Student: The target is an HTH hxlR-type domain-containing protein from Actinomycetes, possibly just one domain of it: MSEKMLTQTLRALERDGLVRRTIHPEIPPRVEYELTELGVTLRGPLLALTDWSMRHMNEVLEARAAYDQGKEAAHESAS

The starting binder is a nanobody: QVQLQESGGGLVQAGGSLRLSCAASGSLSSLYQVGWYRQAPGKLRELVAAITDGGIIRYADSVKGRFTISRDNAKNTVYLQMNSLKAEDTAVYYCNAIQFTRRKITFYWGQGTQVTVSS

The two are predicted to dock like this:
Amino acid sequence: MSEKMLTQTLRALERDGLVRRTIHPEIPPRVEYELTELGVTLRGPLLALTDWSMRHMNEVLEARAAYDQGKEAAHESAS
Amino acid sequence: QVQLQESGGGLVQAGGSLRLSCAASGSLSSLYQVGWYRQAPGKLRELVAAITDGGIIRYADSVKGRFTISRDNAKNTVYLQMNSLKAEDTAVYYCNAIQFTRRKITFYWGQGTQVTVSS
Repeated sequence: MSEKMLTQTLRALERDGLVRRTIHPEIPPRVEYELTELGVTLRGPLLALTDWSMRHMNEVLEARAAYDQGKEAAHESAS
Repeated sequence: QVQLQESGGGLVQAGGSLRLSCAASGSLSSLYQVGWYRQAPGKLRELVAAITDGGIIRYADSVKGRFTISRDNAKNTVYLQMNSLKAEDTAVYYCNAIQFTRRKITFYWGQGTQVTVSS
């Protein structure tokens, strides 16, 4: 889903120093990703990717399942 | 900053209907996406329905044709109309929102409302 894909992307950008992640300990928690100066240039692409994912999520989920099954089959063959 | 509050959950017979509401404390029109997730005991939280500010709507396959998401920006409320309810729809339902501002991407969650479908 686009939320999950967006979150995974934001966590990768956090590791690359392009966003800062803050978890506000409210009930329920609020998670906030602040873009750095360079990270701001990615705001548009992030929105576009999220929109695209919303439109095509079924196809994405099918591809992910096939990849995961193929990765698992390759692992079994090599062992 | 936005706070989300769900309401409308409860106990209902299989085949029945419920309407969930998610009231936002800020302007609903400022949110990129609002939607509903659910979590049954022992299962992962899953998307039920979502709607973007551009009007893109997505439903989980398991609820397609039975559930309808809508939003009323004047009332700052998102609705989930649930028809033809089944036992497998039993879960805690959470409202969720994603906000894009100039420099921040923020995820908001409600506290959840229980829906129990009895046979």

Where do they meet?

Tutor: The nanobody's CDR3 runs alongside a target strand, making backbone hydrogen bonds with the target's Val31, Tyr33 and Leu35 and reaching helical residues such as Leu6 and Leu10. CDR1 and CDR2 face a helical stretch of the target that includes Leu47, Asp51 and Met54. Numbering is sequential along each chain, with no antibody scheme. All the structures and outcomes here are computed predictions for the interface, not measurements.

Student: What does Lys104→Val do in the binder's CDR3?

Tutor: It scores far below the starting design, which remains the current lead. Lys104 forms a salt bridge with the target's Glu32 and lies against Glu34. With valine, the binder cannot be placed reliably. A short, neutral side chain probably cannot replace a long, positive one beside these acidic residues.

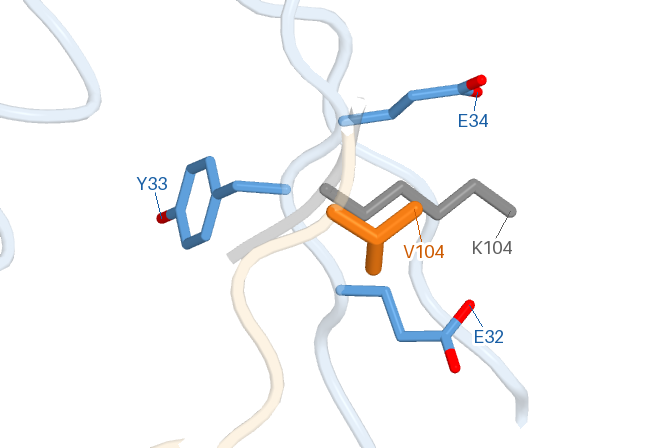
Lys104→Val beside the target's Glu32, Tyr33 and Glu34, with the old side chain gray, the new one orange and target residues blue. Only one of the repeated predictions is pictured each time, with dashes for its possible hydrogen bonds; the discussion ignores those that don't recur across predictions.

Student: And Thr106→Glu, in the same loop?

Tutor: That variant falls far below the current lead. Thr106 rests against the target's Arg30 and Glu32, while the glutamate version has no dependable predicted pose. Glutamate might seem a partner for Arg30, but it is also longer than threonine and could repel Glu32.

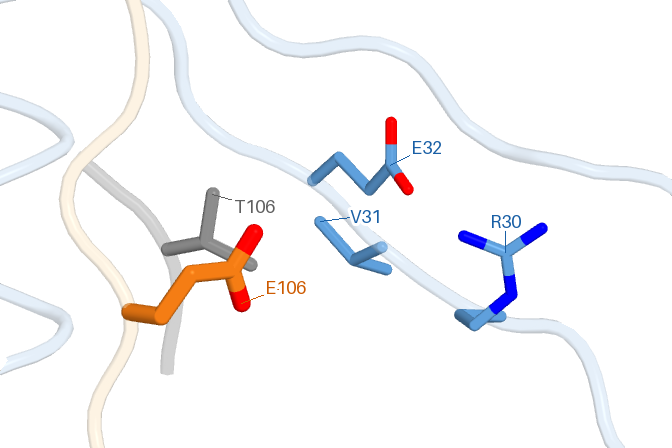
Thr106→Glu with the target's Arg30, Val31 and Glu32.

Student: What about Ile105→Trp, between those positions?

Tutor: It scores far below the current lead. Ile105 contacts the target's Leu10, and its backbone hydrogen-bonds to that of the target's Tyr33. Tryptophan leaves the binding arrangement uncertain. Both side chains are hydrophobic, so the likely problem is a ring too bulky for the space.

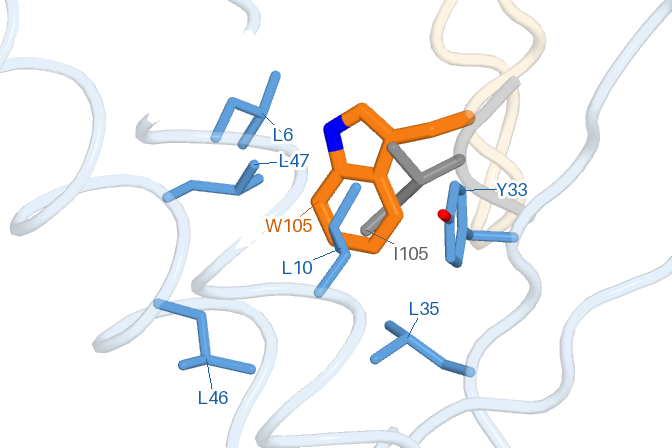
Ile105→Trp among the target's Leu6, Leu10, Tyr33, Leu35, Leu46 and Leu47.

Student: How does Tyr32→Lys fare in CDR1?

Tutor: This variant scores above the current lead and takes its place. Tyr32 lies against the target's Leu47, Thr50 and Asp51, hydrogen-bonding to Asp51. Lysine keeps the Leu47 and Thr50 contacts and forms a salt bridge with Asp51. Its carbon chain can cover nonpolar surface while its tip pairs with the acid, which plausibly explains the gain. Elsewhere, the binder's Ile105 picks up the target's Leu46, and the binder's Asp53 comes close to Asp51, a meeting of like charges that lysine may soften.

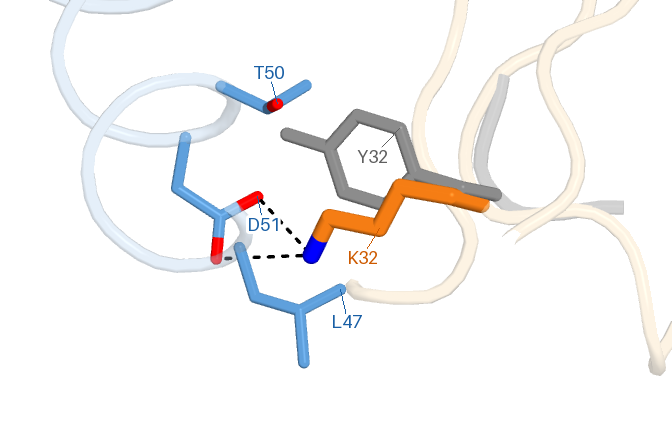
Tyr32→Lys with the target's Leu47, Thr50 and Asp51.

Student: With Lys32 in place, what does Arg58→Trp do in CDR2?

Tutor: It also scores above, so the current lead now carries both swaps. Arg58 contacts the target's Met54 and Met57. Tryptophan keeps those contacts and adds a hydrogen bond to the target's Asn58. The binder's Leu47 also reaches Met57, while its Ile105 loses the target's Leu46. An uncharged residue may suit this methionine-rich surface better, though this comparison cannot separate removing arginine from adding the ring.

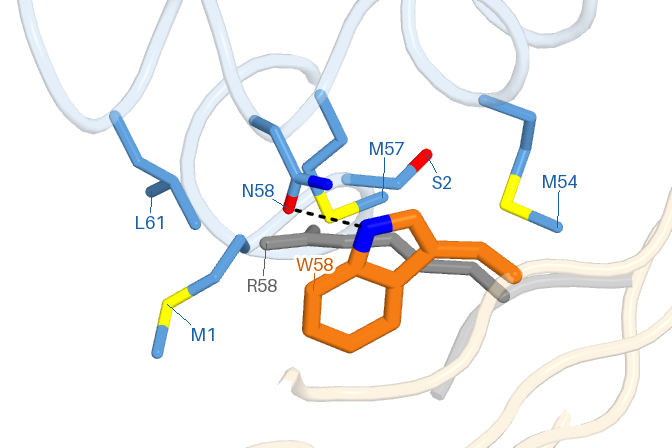
Arg58→Trp with the target's Met1, Ser2, Met54, Met57, Asn58 and Leu61.

Student: What happens with Arg102→Glu, a charge reversal in CDR3?

Tutor: It scores about level with the current lead and is not kept. Either side chain only grazes the target's Leu35, Val40 and Arg43, which may be why charge matters so little here. The binder's Gln1 stops resting against the target's Arg30, at no evident cost.

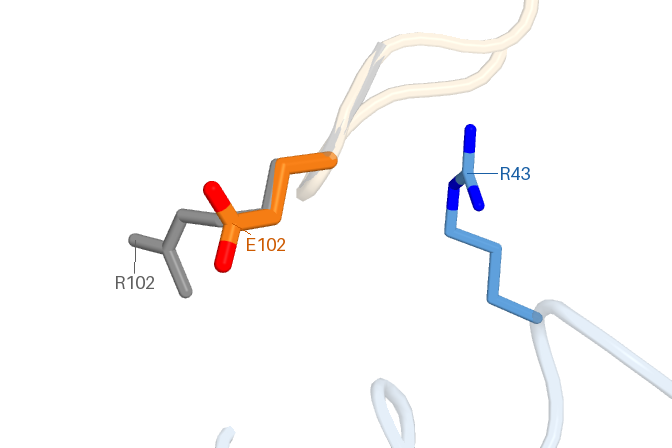
Arg102→Glu near the target's Arg43.

Student: How about Thr106→His?

Tutor: Histidine scores far below the current lead. It still touches the target's Glu32 but loses threonine's contact with Arg30. Since glutamate also fares badly, charge repulsion is unlikely to be the whole story. The position seems to favor a compact side chain, and threonine's branched shape is well suited to an extended strand.

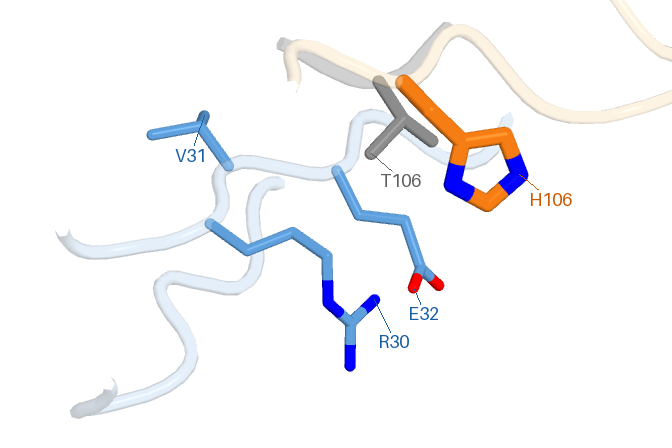
Thr106→His with the target's Arg30, Val31 and Glu32.

Student: And Phe107→Ile, next door?

Tutor: That scores above the current lead and is carried forward with Lys32 and Trp58. Phe107 contacts the target's Glu3, Leu6, Leu10 and Tyr33. Isoleucine keeps Glu3, Leu6 and the backbone hydrogen bond to the target's Val31, but gives up Leu10 and Tyr33. The binder's Leu47 also loses the target's Met57. These losses do not explain the gain. Perhaps a smaller, branched side chain lets the paired strands settle more comfortably.

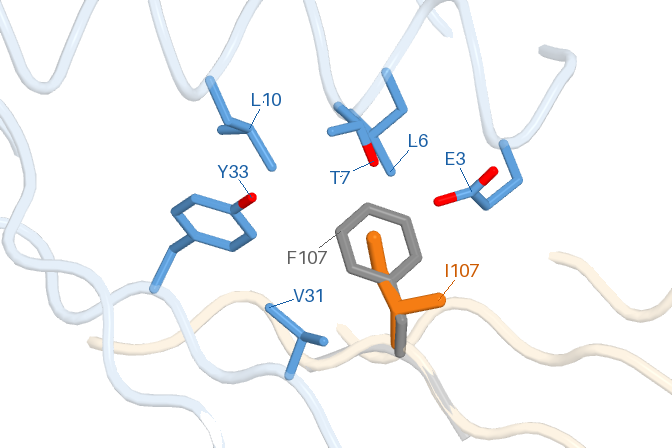
Phe107→Ile with the target's Glu3, Leu6, Thr7, Leu10, Val31 and Tyr33.

Student: What does Tyr59→Phe do in CDR2?

Tutor: It scores about the same, so the current lead keeps tyrosine. Both rings make only marginal contact with the target's Asn58, suggesting that the hydroxyl contributes little to this interface.

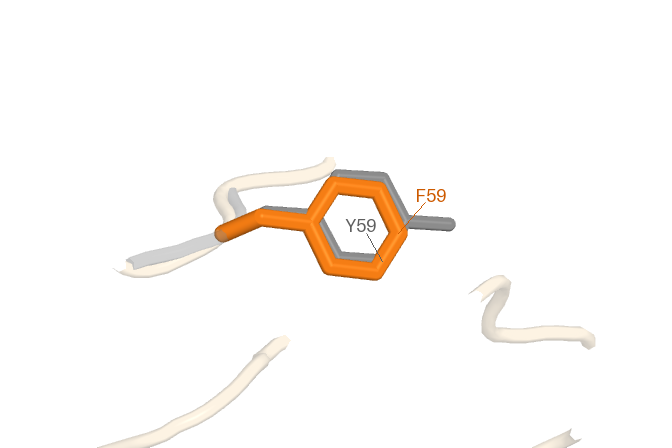
Tyr59→Phe, with no target residue near enough to be drawn.

Student: And Ile51→Gly, also in CDR2?

Tutor: The variant is on a par with the current lead, which stands. The binder's residue 51 hardly reaches the target's Met54 in either form. Its Gln1 and Trp58 stop lying against the target's Arg30 and Met54, respectively, without a clear penalty. Glycine can destabilize a fold, however, and an interface comparison says little about that.

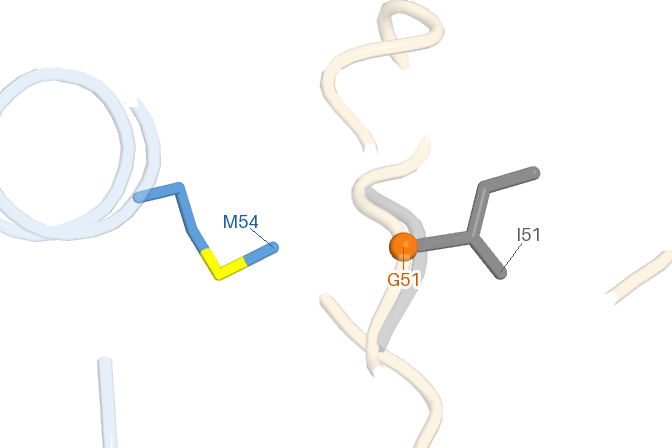
Ile51→Gly near the target's Met54.

Student: What about Ile56→Leu?

Tutor: It scores neither clearly above nor below, and isoleucine stays. Both side chains sit against the target's Asp51, Met54 and Arg55, so this spot appears to accept either hydrophobic shape. The binder's Gln33 loses Met54 and its Asp53 no longer crowds Asp51, changes that may offset each other.

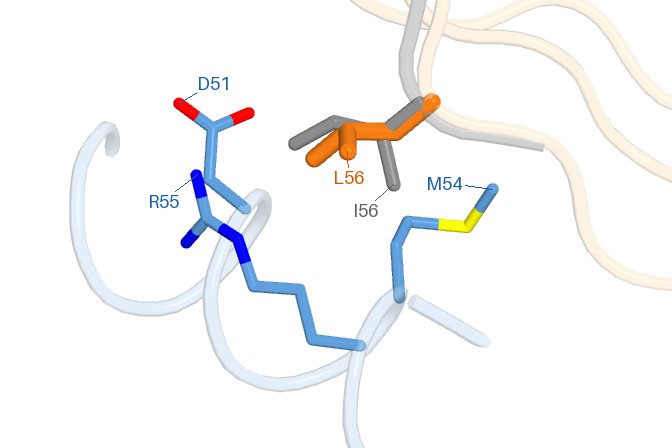
Ile56→Leu with the target's Asp51, Met54 and Arg55.

Student: What if Lys32→Tyr restores the original CDR1 residue?

Tutor: That scores below the current lead, so lysine stays. Tyrosine contacts the target's Leu47, Thr50 and Asp51 and hydrogen-bonds to the latter two, but the salt bridge is gone. The binder's Gln1 and Gln33 also slip away from the target's Arg30 and Met1, while Asp53 eases away from Asp51. Lysine is favored with or without Trp58 and Ile107, which supports the idea that Asp51 prefers a positive partner.

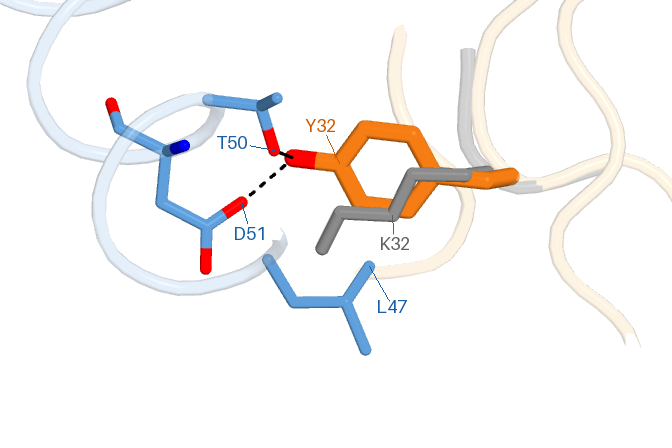
Lys32→Tyr with the target's Leu47, Thr50 and Asp51.

Student: How does Lys104→Asp fare in CDR3?

Tutor: It lands far below the current lead. Lysine's salt bridge to the target's Glu32 and its contact with Glu34 give way to a complex that cannot be modelled with confidence. Aspartate would put negative charge beside those glutamates. Neutral valine does badly too, so losing lysine's charge and reach is the likely common cause.

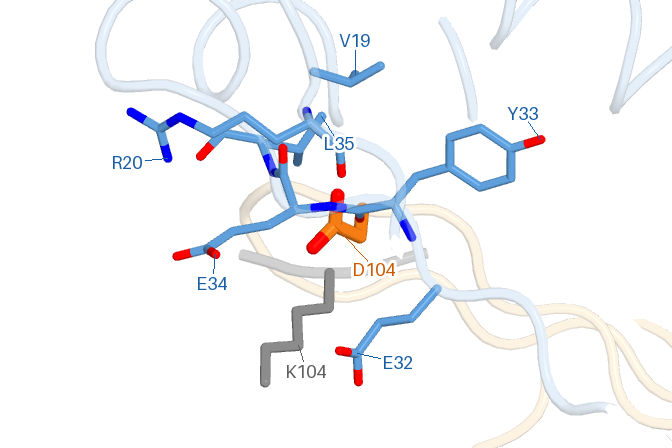
Lys104→Asp, overlaid on the current lead's pose, with the target's Val19, Arg20, Glu32, Tyr33, Glu34 and Leu35.

Student: And Trp58→Ala in CDR2?

Tutor: Alanine scores about level with the current lead, which keeps tryptophan. It still touches the target's Met54 and Met57, but loses tryptophan's contact with Leu61 and hydrogen bond to Asn58. Other binder residues may compensate: Tyr37 meets the target's Glu3, Leu47 regains Met57, and the Tyr59 backbone hydrogen-bonds to Asn58. The binder's Asp53 also moves off the target's Asp51. So the ring looks dispensable, and the earlier gain may owe more to removing arginine.

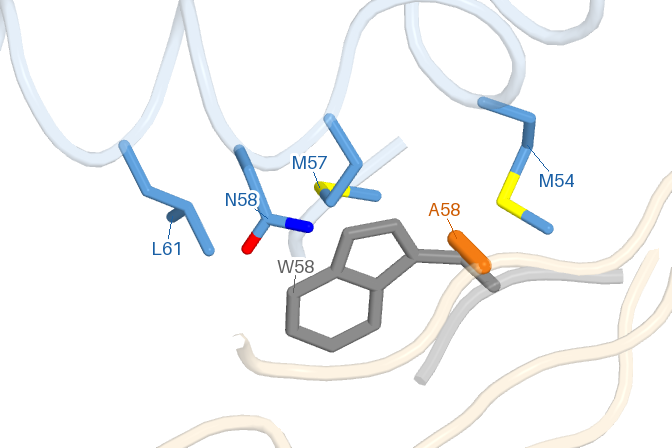
Trp58→Ala with the target's Met54, Met57, Asn58 and Leu61.

Student: What does Arg102→Gln do?

Tutor: It scores much like the current lead and is not adopted. Arginine and glutamine both just brush the target's Leu35 and Arg43. Positive, negative and neutral residues all behave similarly here, as expected of a side chain at the edge of the interface.

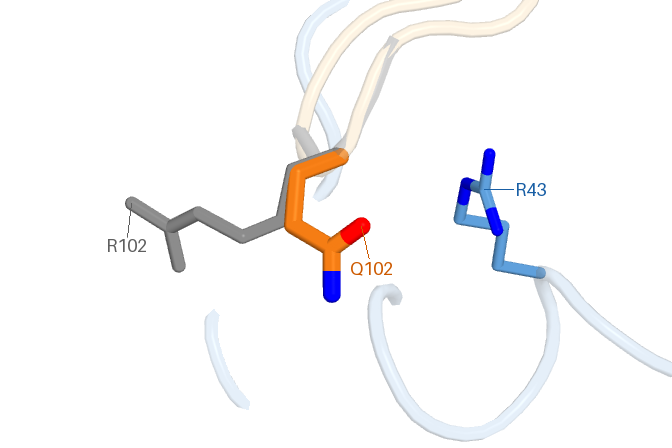
Arg102→Gln near the target's Arg43.

Student: And Tyr108→Val in CDR3?

Tutor: The two score about alike, leaving the current lead unchanged. Tyr108 lies against the target's Arg30, whereas valine has no consistent contact with the target. That aromatic contact apparently adds little.

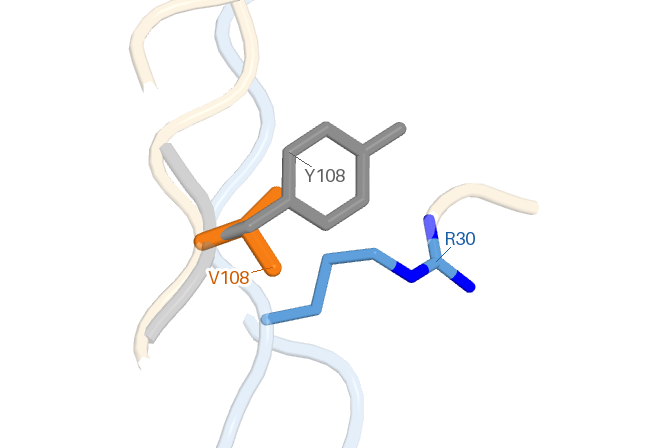
Tyr108→Val near the target's Arg30.

Student: Which design comes out best overall?

Tutor: The one carrying Tyr32→Lys/Arg58→Trp/Phe107→Ile. It scores far above the start and has a confidently predicted interface, though whether it really binds is unknown.

Its sequence is: QVQLQESGGGLVQAGGSLRLSCAASGSLSSLKQVGWYRQAPGKLRELVAAITDGGIIWYADSVKGRFTISRDNAKNTVYLQMNSLKAEDTAVYYCNAIQFTRRKITIYWGQGTQVTVSS

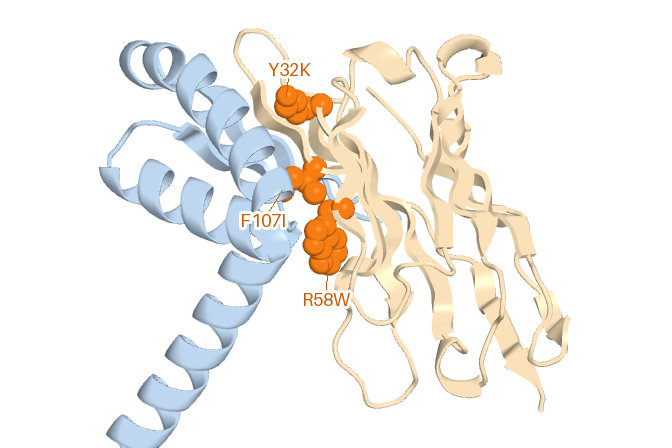
The whole final complex, with the target pale blue, the binder pale orange and the side chains that differ from the start as orange spheres.

Student: So what does this target want from a binder?

Tutor: The predictions favor a CDR3 that pairs with the target's strand, and binder positions 104 to 106 are the most sensitive. They favor a long, positive lysine at 104 for the target's Glu32 and Glu34, a moderately sized hydrophobic isoleucine at 105 against Leu10, and a compact threonine at 106 beside Arg30 and Glu32. At 107, isoleucine is preferred to phenylalanine near the target's Leu6.

On the helical side, they favor lysine at binder position 32 to pair with the target's Asp51, and an uncharged residue, large or small, at 58 by the target's Met54 and Met57. Binder positions 51, 56, 59, 102 and 108 tolerate the swaps tried. The predictions argue against short neutral or acidic residues at 104, bulky rings at 105, and larger side chains at 106.